# Mutations in a nanobody designed against a *Paramuricea clavata* protein

The target is the transcobalamin-like C-terminal domain-containing protein of *Paramuricea clavata*.

Target sequence (possibly a single domain): MVAVSTISVSVELVFANYTNANFIPAMTLSVSEGTKAFEILEMASQQNPCYRFQFQTFSIGRFITRICCLEQDPSADFYWLLYKNGQLSHLGVDVLTPANGDTITFKYQNV

Starting nanobody (both chains are numbered sequentially): QVKLEESGGGSVQAGGSLRLSCAASGHTENVFLRGWFRQVPGKEREGVARIVTMVGRKWYADSVRDRFTISQDNAKNTVYLQMNSLKLEDTAIYYCTLVGVSENIDGPPRRVWGQGTQVTVSS

All structures and binding effects described here come from computation, and none has been measured.

## S102→Y/P109→A

These CDR3 mutations bring a large predicted loss against the starting design. Binder P109 rests against target Q109 and V111, whereas alanine reaches only V111. At binder position 102, serine and tyrosine alike only graze target Y83 and L88. Losing proline's rigidity or accommodating a bulky ring could be costly, but the two effects cannot be separated. The starting design remains the current lead.

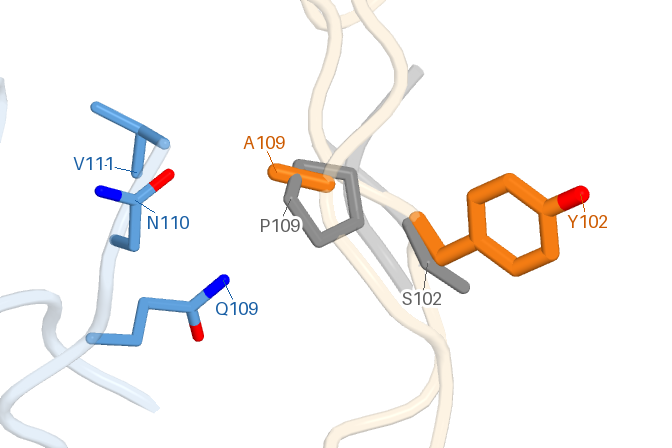
S102→Y/P109→A with target Q109, N110 and V111, showing old side chains in gray, new ones in orange and target residues in blue. Here and below, any dashes link polar atoms that lie close in one sampled model; some don't hold up in repeat predictions, and the text doesn't count them.

## G100→E/P109→N

This design is a better predicted binder and becomes the current lead. In CDR3, N109 trades proline's packing for a hydrogen bond to target Q109, a natural pairing of two amides. Binder position 100 has no consistent target contact before or after. Elsewhere, binder V101 gains contact with target V111 and binder I105 with target K107, while binder R57 loses its hydrogen bond to target Q56. The amide pairing may help, although neither mutation is tested alone.

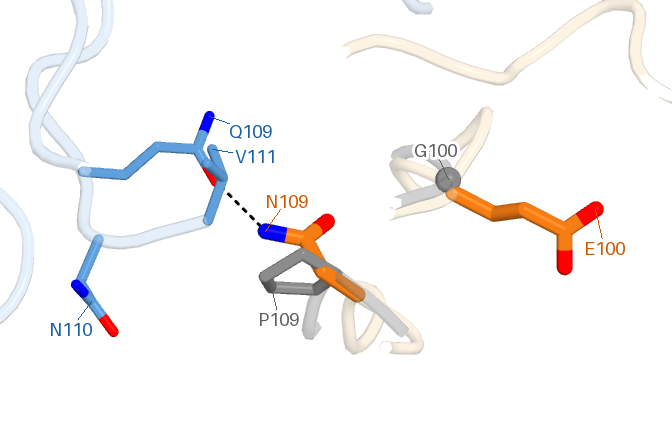
G100→E/P109→N with target Q109, N110 and V111.

## V52→D

This CDR2 mutation is predicted to be harmful and is dropped. Valine lies against the ring of target Y79, which aspartate hardly reaches. A carboxylate probably suits this aromatic surface poorly because it is costly to remove from water. Binder R111 also loses its hydrogen bond to the target V111 backbone, and new contacts elsewhere, including binder M54 against target F63, do not compensate.

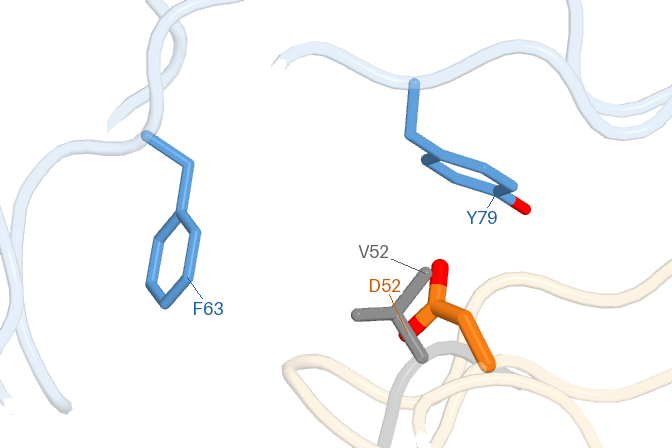
V52→D with target F63 and Y79.

## N104→M/R111→G

The result is a far poorer predicted binder, and neither CDR3 mutation is kept. In the current lead, binder R111 forms a salt bridge with target D77 and a hydrogen bond to the target V111 backbone, while binder N104 only brushes target Y83, G86 and Q87. The variant cannot be placed reliably on the target, so its contacts are unknown. Replacing a charged anchor with flexible glycine is a plausible cause, but methionine may contribute.

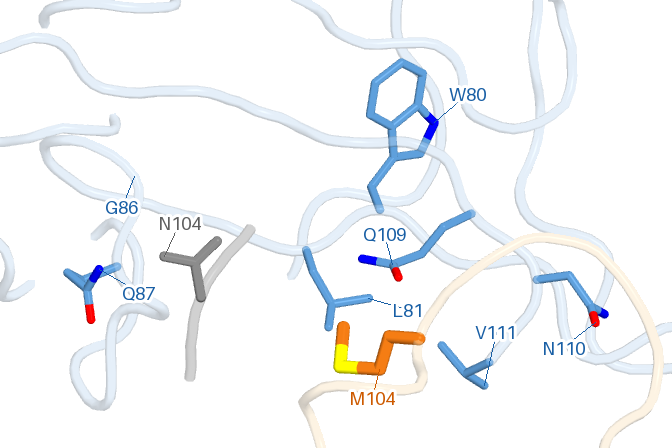
N104→M, with the variant overlaid on the earlier design's pose, alongside target residues including L81, G86 and Q87.

## L33→F/V101→L

A large predicted loss follows, and the pair is discarded. In CDR1, L33 contacts target D77 and Y79, while phenylalanine keeps D77 but exchanges Y79 for V111. In CDR3, leucine meets target L81, L88 and V111 just as valine does. Binder R50 loses a hydrogen bond to the target S75 backbone. Both enlarged side chains meet target V111, so crowding is possible, although the contacts do not establish it.

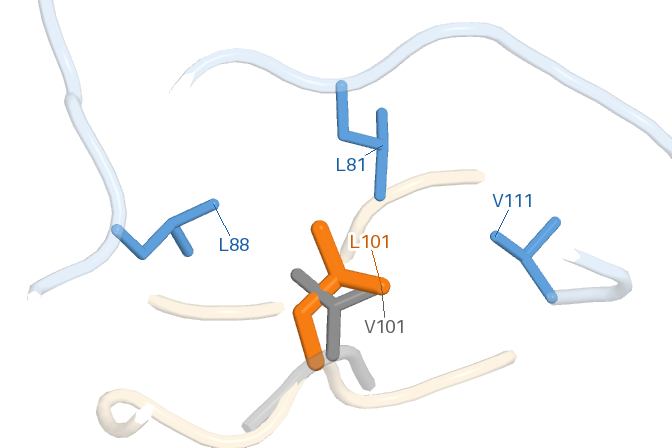
V101→L with target L81, L88 and V111.

## V55→I

This CDR2 mutation is predicted to be harmless, but offers no advantage and is not kept. Both side chains sit against target F58, I60 and F63. This hydrophobic patch appears to accept either branched residue, and the extra carbon finds no new partner.

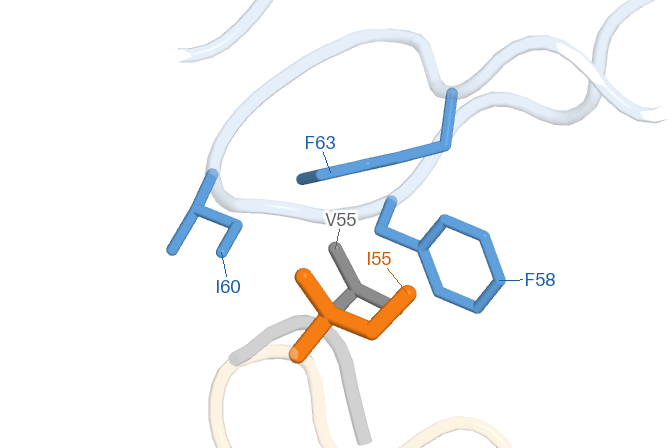
V55→I with target F58, I60 and F63.

## R50→A

Shortening this CDR2 side chain gives a predicted loss, so arginine stays. R50 forms a salt bridge with target D77 and a hydrogen bond to the target S75 backbone, whereas alanine makes no lasting contact. Binder R111 also loses its bond to the target V111 backbone. The likely cost is the removal of polar contacts with this acidic loop without any replacement.

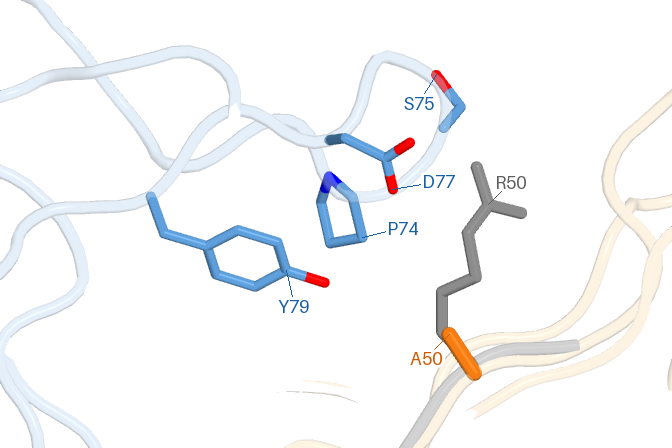
R50→A with target P74, S75, D77 and Y79.

## E103→Y

Predicted binding is essentially unchanged, and the current lead stands. In CDR3, tyrosine gives up glutamate's hydrogen bond to target H90 but preserves the main-chain hydrogen bond with target L88. Binder V101 also loses contact with target V111. The H90 bond therefore seems dispensable, while the backbone pairing survives with a very different side chain.

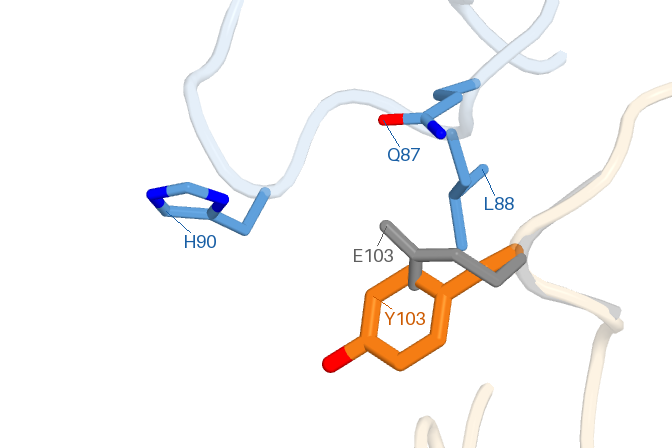
E103→Y with target Q87, L88 and H90.

## R57→L

This CDR2 mutation is predicted to be helpful and joins G100→E/P109→N in the current lead. Arginine lies against target F58, F63 and Y79 and donates a hydrogen bond to target Q72. Leucine retains only F58 and F63, while binder R50 adds packing against target D77. Although position 57 loses partners, a compact nonpolar side chain probably suits the phenylalanines better than a flexible, charged one that must shed water.

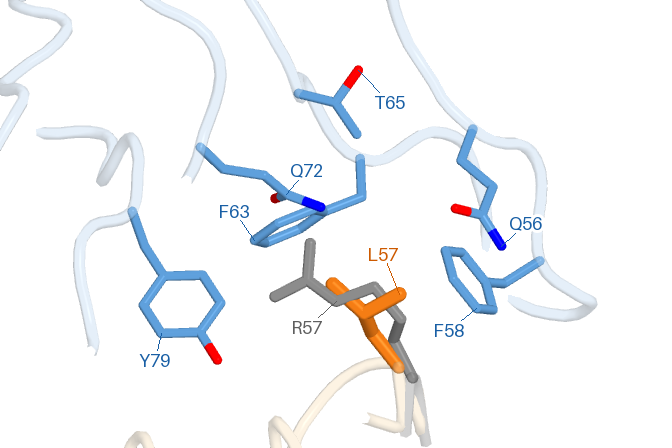
R57→L with target residues including F58, F63, Q72 and Y79.

## G56→N

The design shows neither a predicted gain nor a loss and is set aside. Glycine and asparagine both merely skim target F58. This CDR2 position seems to have room for a side chain, but asparagine adds no interaction with the target.

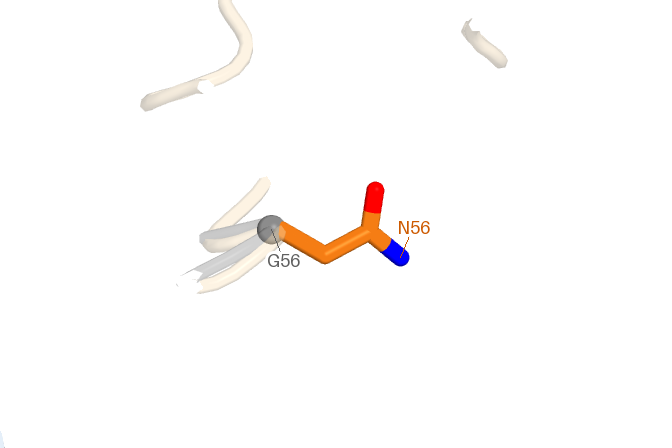
G56→N, with no target residue near enough to be drawn.

## N109→K

Lysine at this CDR3 position is predicted to be harmless, and the current lead keeps asparagine. The hydrogen bond to target Q109 gives way to one with the target N110 backbone, along with packing against target N110 and V111. The target's C-terminal end apparently accepts either arrangement about equally.

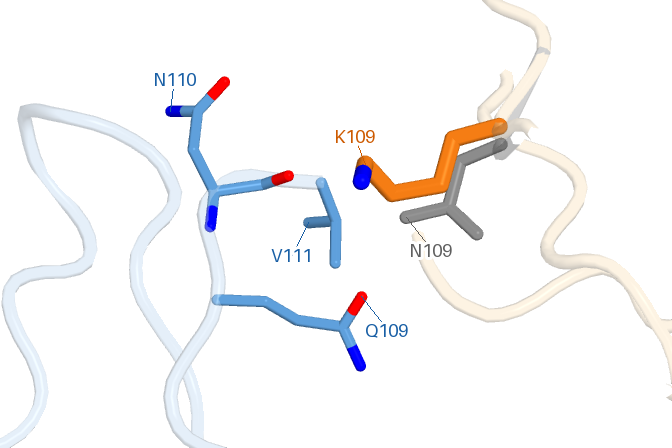
N109→K with target Q109, N110 and V111.

## L33→K/R50→H

Together these mutations leave predicted binding about level and are not adopted. In CDR2, H50 gives up arginine's bonds to target S75 and D77, instead contacting target P74 and Y79 and hydrogen bonding to the latter. In CDR1, K33 replaces leucine's packing against target D77 and Y79 with a salt bridge to D77 and a hydrogen bond to the target V111 backbone. The positions roughly swap roles, which may explain why losing R50 is tolerated here but not in R50→A.

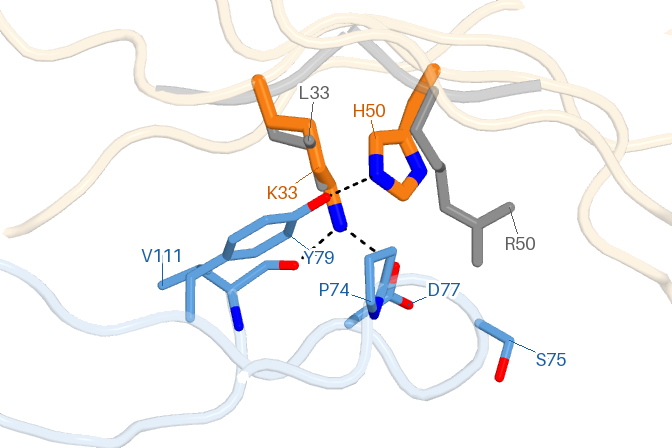
L33→K/R50→H with target P74, S75, D77, Y79 and V111.

## M54→R/E103→Y

This design is a comparable predicted binder and does not replace the current lead. In CDR2, methionine lightly touches target I60 and H90, and arginine stays similarly peripheral. Binder Y103 loses the bond to target H90 but keeps its backbone pairing with target L88, and here it also leans against and hydrogen bonds to target Q87. The exchanges yield no evident net benefit.

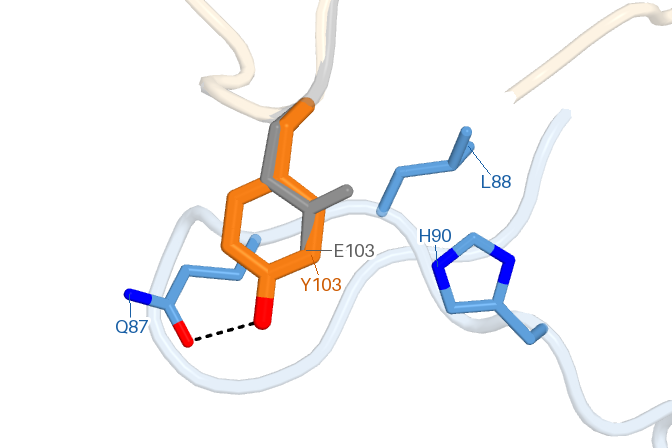
E103→Y with target Q87, L88 and H90.

## E29→Q

Removing this CDR1 charge is predicted to be harmless, and the mutation is not carried forward. Glutamate makes only glancing contact with target H90, and glutamine has no stable partner, suggesting that the charge contributes little.

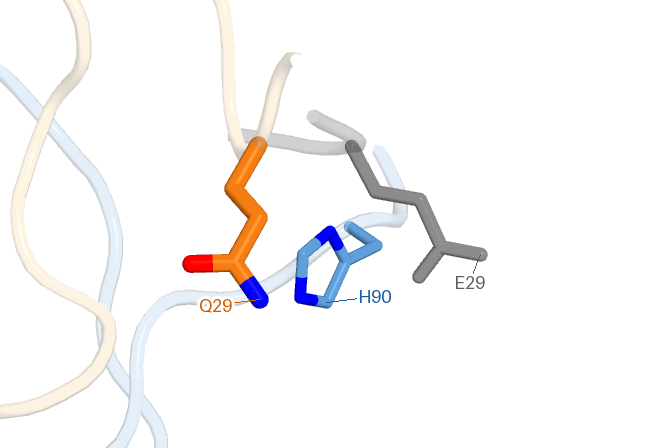
E29→Q with target H90.

## V99→Q

No appreciable change in binding is predicted, so valine remains. Glutamine preserves this CDR3 position's contact with target V111 and adds a hydrogen bond to target D77. Binder L33 and N109 also gain contacts, but binder R50 and R111 lose their bonds to the backbones of target S75 and V111, respectively. These changes may offset one another.

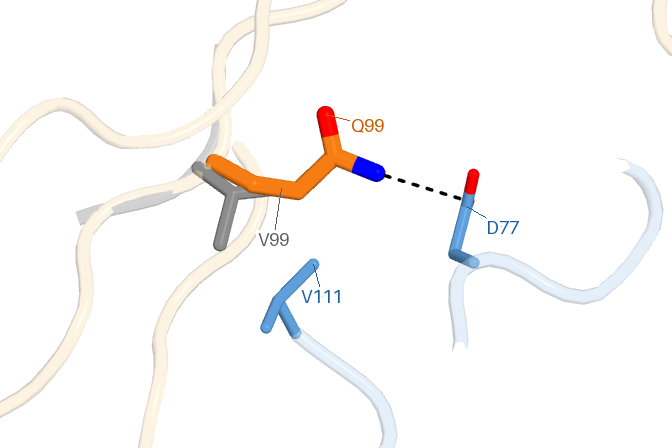
V99→Q with target D77 and V111.

## E29→Y/V101→G

The pair makes a poorer predicted binder and is rejected. In CDR3, V101 nestles against target L81 and L88, whereas glycine scarcely reaches L88. In CDR1, Y29 and its neighbor N30 gain packing against target H90, while binder R50 loses its bond to target S75. The missing hydrophobic contact probably outweighs the additions, although neither mutation is isolated.

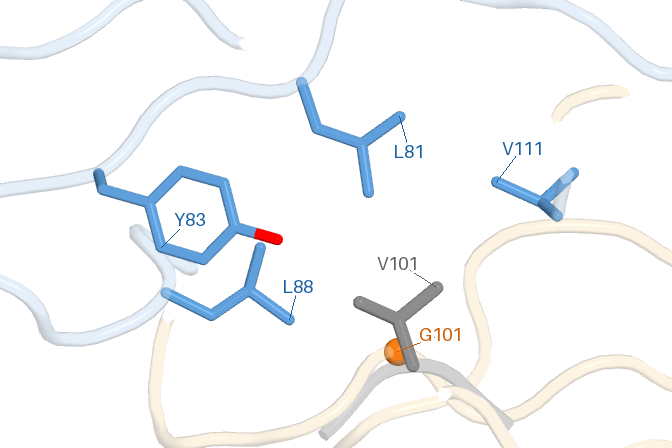
V101→G with target L81, Y83, L88 and V111.

## R57→L/G100→E/P109→N

The best design overall carries these three mutations and is a far better predicted binder than the starting nanobody, with a confidently modelled interface.

Final sequence: QVKLEESGGGSVQAGGSLRLSCAASGHTENVFLRGWFRQVPGKEREGVARIVTMVGLKWYADSVRDRFTISQDNAKNTVYLQMNSLKLEDTAIYYCTLVEVSENIDGPNRRVWGQGTQVTVSS

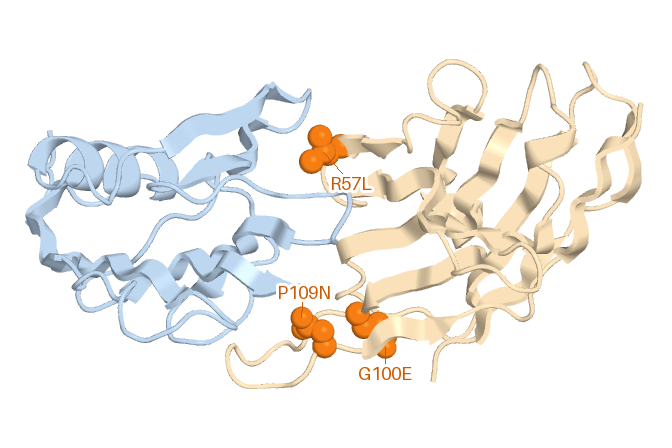
The whole final complex, with the target in pale blue, the binder in pale orange and the side chains from R57→L/G100→E/P109→N as orange spheres.

The predictions favor nonpolar side chains over the target's hydrophobic surface. Binder F32, V52, V55 and L57 together cover target F58, I60, F63 and Y79, and binder V101 meets target L81 and L88. Position 55 accepts isoleucine, and position 57 prefers leucine to arginine.

They also favor positive charge near target D77, supplied by binder R50 and R111, with K33/H50 a comparable alternative to L33/R50. Binder positions 103 and 105 pair with the backbones of target L88 and G86, and I105 adds side-chain packing, although it is never varied. Binder position 109 can hydrogen bond to the target's C-terminal end through either asparagine or lysine, both assessed only alongside E100.

The predictions disfavor aspartate at binder position 52 and alanine at 50. They also disfavor S102→Y/P109→A, N104→M/R111→G, L33→F/V101→L and E29→Y/V101→G. Responsibility within those pairs is unresolved, but keeping binder V101, S102 and R111 is the cautious choice.